Side-chain chemistry of a minibinder for a GYD domain protein

The target, a GYD domain-containing protein from a Chloroflexota bacterium, poses a problem of mixed chemistry. Its site spans helices, strands and a loop, with aromatic and aliphatic side chains lying among polar and charged ones. A binder has to cover the greasy surface without stranding polar groups away from water.

The target sequence is: MSTRVALIVIGTFKQDWFGLAPVAQSDFVARVGKIADAAGLEPQTGYRLTATPGAFLEVWEGADRTAVDQAVRELQAMGYTRYIDARWLIGEREVGEPKVRASRSTNGPKVRRR

The starting binder, 66 residues long, is: DEFEEIFSAILEKNPDLPFFARWALYALFGGYLMDAEEHGISKEEEEEYEKNFLEMIEFFKKKEKQ

Folding the sequences together gives this model.
Amino acid sequence: MSTRVALIVIGTFKQDWFGLAPVAQSDFVARVGKIADAAGLEPQTGYRLTATPGAFLEVWEGADRTAVDQAVRELQAMGYTRYIDARWLIGEREVGEPKVRASRSTNGPKVRRR
Amino acid sequence: DEFEEIFSAILEKNPDLPFFARWALYALFGGYLMDAEEHGISKEEEEEYEKNFLEMIEFFKKKEKQ
């Protein structure tokens, strides 16, 4: 059985994207989603990165490394990196630890944190 | 800034947009802020930014319903 694999994209929109007509900008966004979907990637979570306007972190998950590699390859082929300054990170899904223990040592109830 | 409040309100009214679409909208807003800070923005330029922002919102909403 293959381990589920995450694709993490840390990116910012580049000047070439801003130079597109609005319809082409939107079409680019739609094509990214279509490629990810065709590779079987599912969006998991995302964050606005506050240090730079337009910067983001987005997490996708695929069935295995092959699905993630396919998506990256197809995104690059369609020109993704022309429009997004992207750093790609790939990671395997962590399986929960079977040992579960209450770790409420001295942290008793906190009044301010209802 | 009135324009910033309009952007924020529109995004709050459309919480179901895909993450990547939201990042694209924040990128457009960031471009507006950079232009405004770098050389100022005329009323005509401001209207063009608003038009482009709204057009992208409509595009993403139409795609989401499909």
């Amino acid at each position: 059985m293959s381990t589920r694999v995450a694709l993490i994209v840390i990116g910012t929109f580049k000047q070439d994207w801003f130079g597109l007509a609005p319809v082409a900008q939107s079409d680019f966004v739609a094509r990214v989603g279509k490629i990810a979907d065709a590779a079987g990637l599912e969006p998991q979570t995302g964050y606005r990165l506050t240090a730079t306007p337009g910067a983001f972190l987005e997490v996708w998950e695929g069935a295995d490394r092959t699905a993630v590699d396919q998506a990256v390859r197809e995104l690059q082929a369609m020109g993704y990196t022309r429009y997004i300054d992207a750093r790609w990170l790939i990671g395997e899904r962590e399986v929960g630890e079977p040992k579960v223990r209450a770790s409420r040592s001295t942290n008793g109830p906190k009044v301010r944190r209802r | 800034d009135e324009f910033e409040e309009i952007f924020s309100a529109i995004l709050e009214k459309n919480p179901d947009l895909p993450f990547f679409a939201r990042w694209a909208l924040y990128a457009l807003f960031g471009g507006y802020l950079m232009d405004a800070e770098e050389h100022g923005i005329s009323k005509e330029e401001e209207e063009e930014y608003e038009k482009n922002f709204l057009e992208m919102i409509e595009f993403f909403k139409k795609k989401e319903k499909q």

All structures and outcomes here are computed predictions, and real binding may differ. The binder meets the target through its second and third helices. Each candidate carries substitutions in the parent sequence, the best design so far, and is compared with it.

The first candidate changes Trp23 to Met and Met56 to Glu, and is inferior by the score. In the parent, Trp23 lies against target Gly46, Tyr47, Arg48 and Phe56, while Met56 touches target Trp17, Gln25 and Ser26. The candidate cannot be placed reliably, and the loss of a ring cannot be separated from the arrival of a charge.

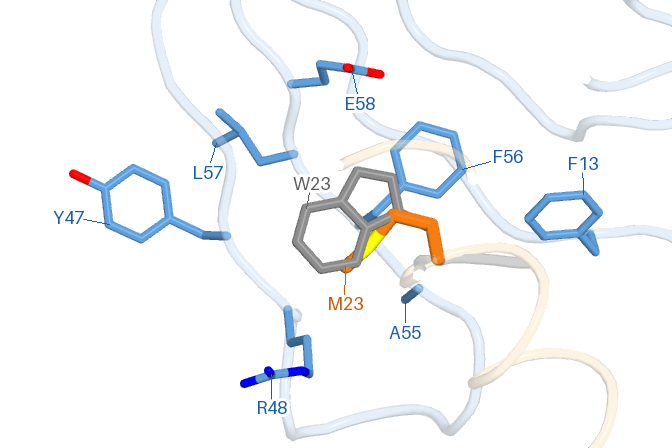
Trp23 to Met near target Tyr47, Arg48 and Phe56, overlaid on the parent's pose, with the old side chain gray, the new one orange and target residues blue. These views use one predicted model apiece and draw its polar contacts as dashes; the text counts only contacts that most of the models share.

With Phe19 to Val, predicted affinity falls. The ring rests on target Thr45 and Gly46, and no dependable pose emerges without it. Glycine leaves the strand's backbone exposed, and a short, branched valine probably covers it poorly.

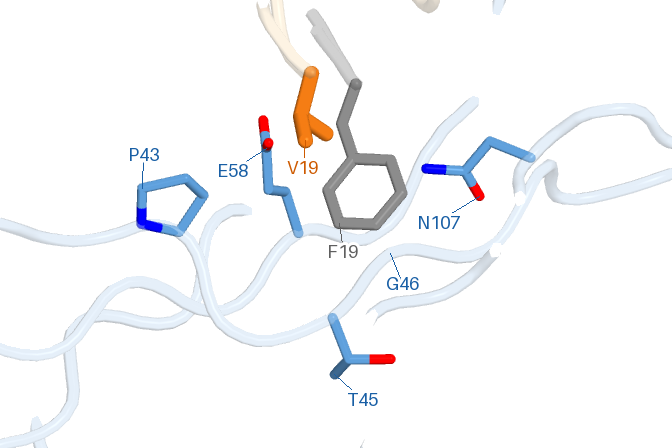
Phe19 to Val beside target Thr45 and Gly46.

Combining Phe19 to Ala with Met56 to Leu gives an inferior score. Alanine removes the ring from the target strand, leucine reshapes the contact with target Trp17, and the binding mode becomes uncertain. Either could be responsible.

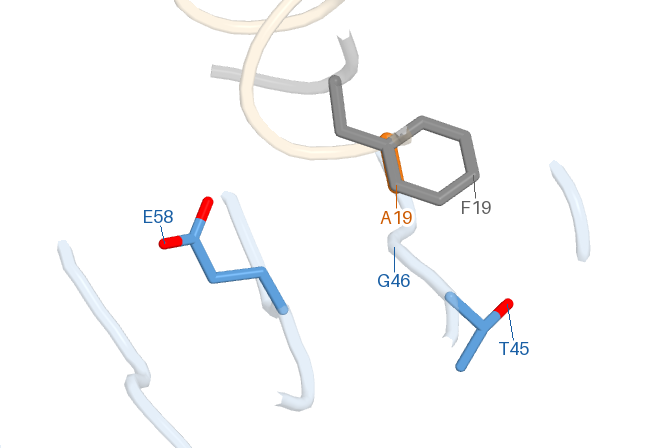
Phe19 to Ala near target Thr45, Gly46 and Glu58.

Met56 to Leu alone also lowers predicted affinity, leaving no trustworthy pose. Both residues are hydrophobic, so shape is the likelier issue: leucine may lack methionine's reach toward target Trp17, Gln25 and Ser26.

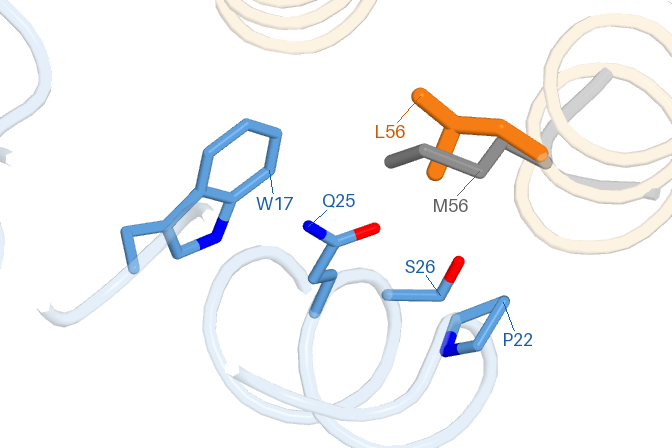
Met56 to Leu near target Trp17, Gln25 and Ser26, overlaid on the parent's pose.

Next comes Ala21 to Tyr, which is inferior by the score. Alanine only grazes target Val29, and the tyrosine version finds no settled position. A light contact need not mean spare room, and the ring may crowd the target's helix.

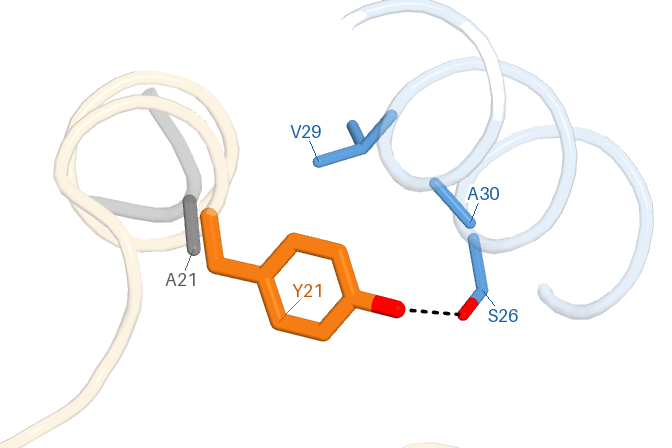
Ala21 to Tyr near target Ser26, Val29 and Ala30.

When Phe60 changes to Ser, predicted affinity drops. The ring covers target Val29, a nonpolar contact that a small hydroxyl-bearing side chain is unlikely to replace. The resulting complex is poorly defined.

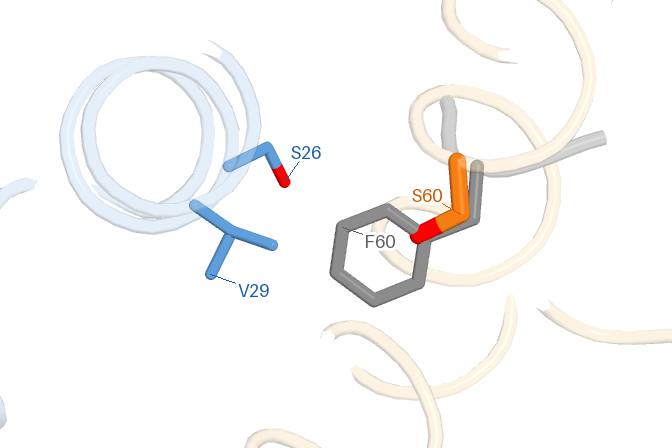
Phe60 to Ser near target Ser26 and Val29, overlaid on the parent's pose.

Arg22 to Glu is inferior by the score and yields no reliable arrangement. The arginine has no persistent partner on the target, so contacts do not explain this. Reversing the charge might disturb the binder itself.

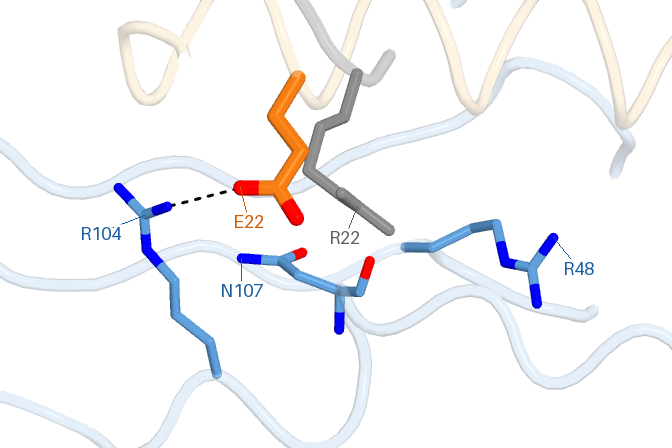
Arg22 to Glu with target Arg48, Arg104 and Asn107.

A candidate pairing Phe20 to Arg with Trp23 to Val sees predicted affinity fall. Phe20 sits in a hydrophobic pocket formed by target Phe13, Phe28, Val29, Val32, Phe56, Tyr80 and Ile84. Burying a charge there should be costly, but valine also removes the neighboring indole, so the uncertain pose cannot be blamed on either alone. The starting sequence is still the parent.

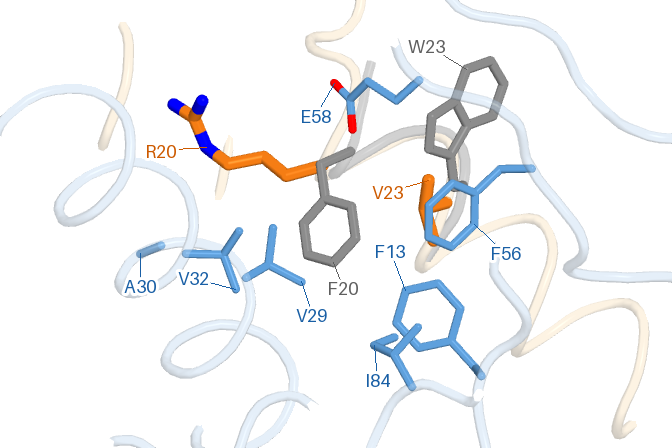
Phe20 to Arg and Trp23 to Val near target Phe13, Val32 and Phe56, overlaid on the parent's pose.

With Trp23 to Gln, predicted affinity rises. Of the tryptophan's partners, glutamine keeps only target Phe56. Elsewhere, binder Phe19 gains contact with target Gln44, binder Phe20 with target Glu58, and binder Phe59 with target Asp27. A slimmer, polar residue may suit the strand's backbone and let its neighbors settle, so touching more residues is not in itself an advantage. This candidate becomes the parent sequence.

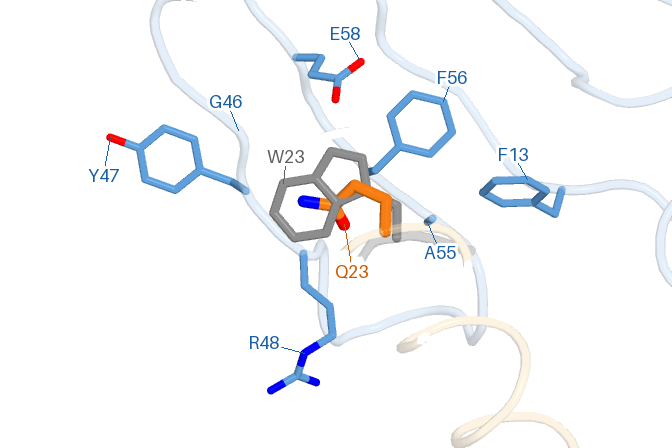
Trp23 to Gln beside target Tyr47, Arg48 and Phe56.

Phe20 to His is far inferior by the score. The parent's phenylalanine fills the hydrophobic pocket while its backbone hydrogen-bonds to target Glu58, and with histidine no convincing complex forms. Imidazole is aromatic too, but it is smaller and its nitrogens need partners that the pocket probably lacks.

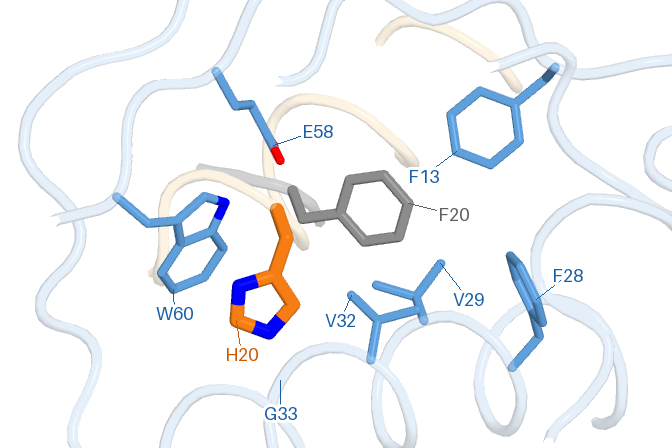
Phe20 to His among target Phe13, Phe28, Val29 and Val32.

Changing Leu28 to Asn makes a candidate superior by the score. Leucine simply leans on target Trp17, whereas asparagine hydrogen-bonds to both Trp17 and Gln25. An amide can donate and accept, which plausibly suits this pair. Binder Phe20 also picks up target Tyr80, while binder Met34 leaves target Pro53 and binder Phe59 leaves target Asp27. Asn28 joins Gln23 in the parent sequence.

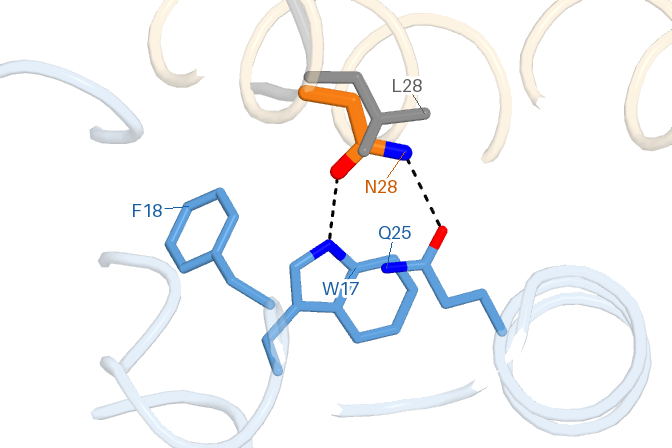
Leu28 to Asn beside target Trp17, Phe18 and Gln25.

Asn28 to Ser sends predicted affinity down sharply, and the pose becomes unreliable. Serine is polar as well, but probably too short to bridge target Trp17 and Gln25. The asparagine's benefit seems to depend on geometry as much as polarity.

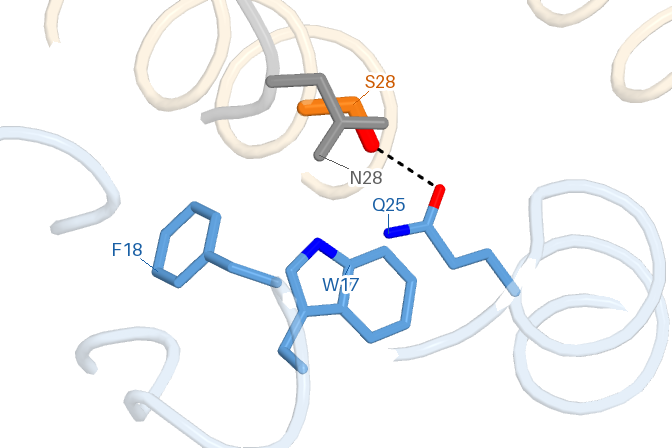
Asn28 to Ser beside target Trp17, Phe18 and Gln25.

Phe19 to Tyr leaves the score essentially unchanged. In this parent the phenylalanine touches target Pro43 and Thr45, and tyrosine adds Gln44 and Gly46 without evident benefit. Taken with the valine result, this suggests that the flat ring matters and the hydroxyl is merely tolerated. The parent keeps Phe19.

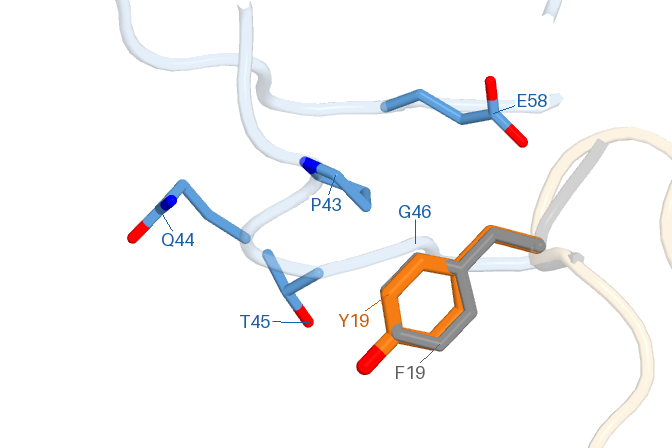
Phe19 to Tyr along target Pro43, Gln44, Thr45 and Gly46.

For Phe60 to Asp, predicted affinity falls. The ring now spans target Ser26, Val29 and Ala30, but aspartate makes no lasting contact. A hydrogen bond that the parent forms between binder Gln23 and the backbone of target Tyr47 also disappears. Like serine, aspartate appears too small and polar for this patch.

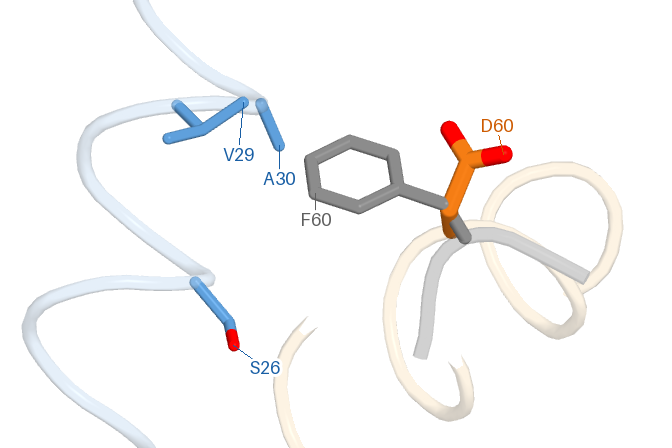
Phe60 to Asp near target Ser26, Val29 and Ala30.

The candidate with Asn52 to Leu is far inferior by the score. Asparagine rests against target Pro22, while leucine, though greasier, holds no stable contact. Binder Phe19 and Gln23 gain target Glu58, and binder Lys63 gains target Ser26, but Gln23 loses its bond to target Tyr47 and Phe60 parts from target Ala30. Such scattered changes suggest that the whole binder shifts, though they do not show why.

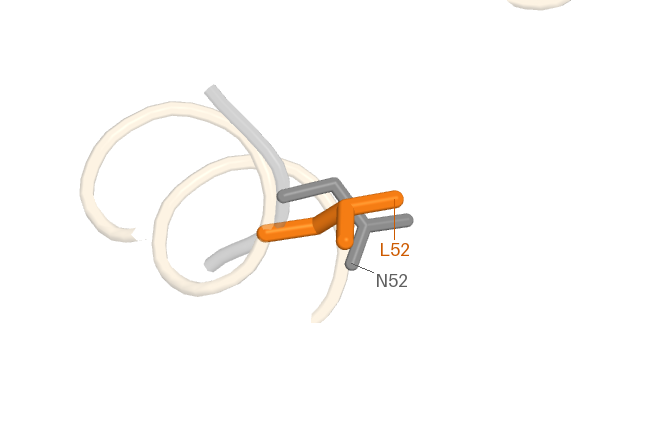
Asn52 to Leu, with the parent overlaid on the new pose and no target residue close enough to draw.

Ala27 to Asp brings a steep fall in predicted affinity, with no credible pose. The alanine's methyl group tucks against target Phe13 and Phe18. A carboxylate there would probably shed water without finding a compensating partner.

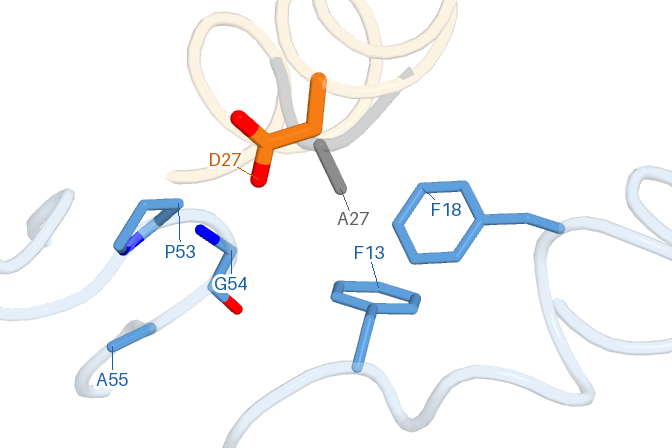
Ala27 to Asp near target Phe13 and Phe18, overlaid on the parent's pose.

Together, Gly31 to His and Met56 to Phe are far superior by the score. Glycine has no regular contact, whereas histidine lies against target Phe18. In this parent Met56 touches only target Gln25, and phenylalanine extends to Ser26 and Val29 as well. Binder Glu55 gains target Pro22, and binder Phe59 trades target Ser26 for Pro22 and Val23. Both rings plausibly cover open surface, and the phenylalanine may supply reach that leucine lacked, but neither is tested alone. Both are carried forward.

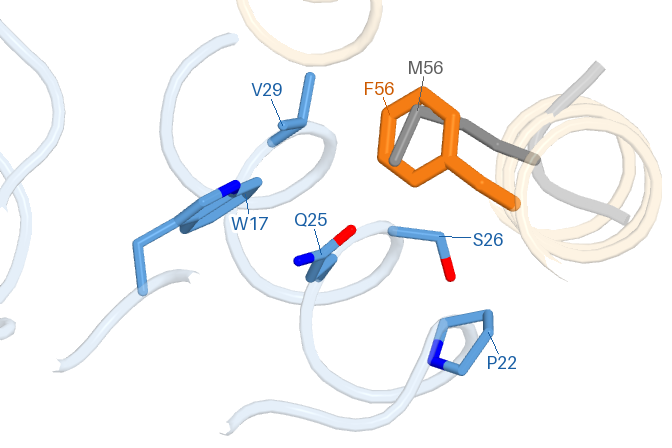
Met56 to Phe near target Gln25, Ser26 and Val29.

This candidate is the best overall, carrying Trp23 to Gln, Leu28 to Asn, Gly31 to His and Met56 to Phe. Its interface is modelled with confidence, and its predicted affinity is far above that of the start.

Its sequence is: DEFEEIFSAILEKNPDLPFFARQALYANFGHYLMDAEEHGISKEEEEEYEKNFLEFIEFFKKKEKQ

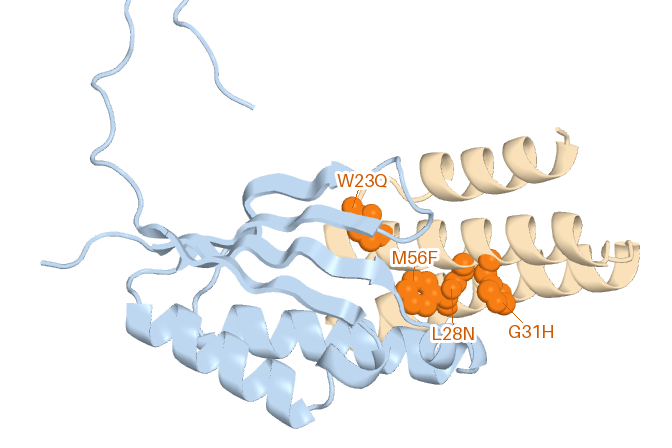
The whole final complex, with the target pale blue, the binder pale orange and side chains that differ from the start as orange spheres.

On the binder's second helix, the predictions favor Phe20 in the hydrophobic pocket, a Phe or Tyr ring at position 19 over the target's strand, and small, nonpolar residues at 21 and 27. Around these they favor well-placed amides, with Gln23 bonding to the backbone of target Tyr47 and Asn28 bridging target Trp17 and Gln25.

On the third helix, they favor Phe60 over target Val29 and Ala30, and Asn52 beside target Pro22. Binder Phe56 is favored as a pair with His31, which covers target Phe18 from the second helix. Binder Phe59 against target Pro22 and Val23, and a salt bridge from binder Lys63 to target Asp27, also feature in the model but remain untested.

The predictions disfavor polar replacements at binder positions 20, 27 and 60, shorter side chains at 19 and 28, bulk at 21, charge reversal at 22, and leucine at 52 or 56. This target appears to want rings on its nonpolar surfaces and amides where they can reach hydrogen-bonding partners.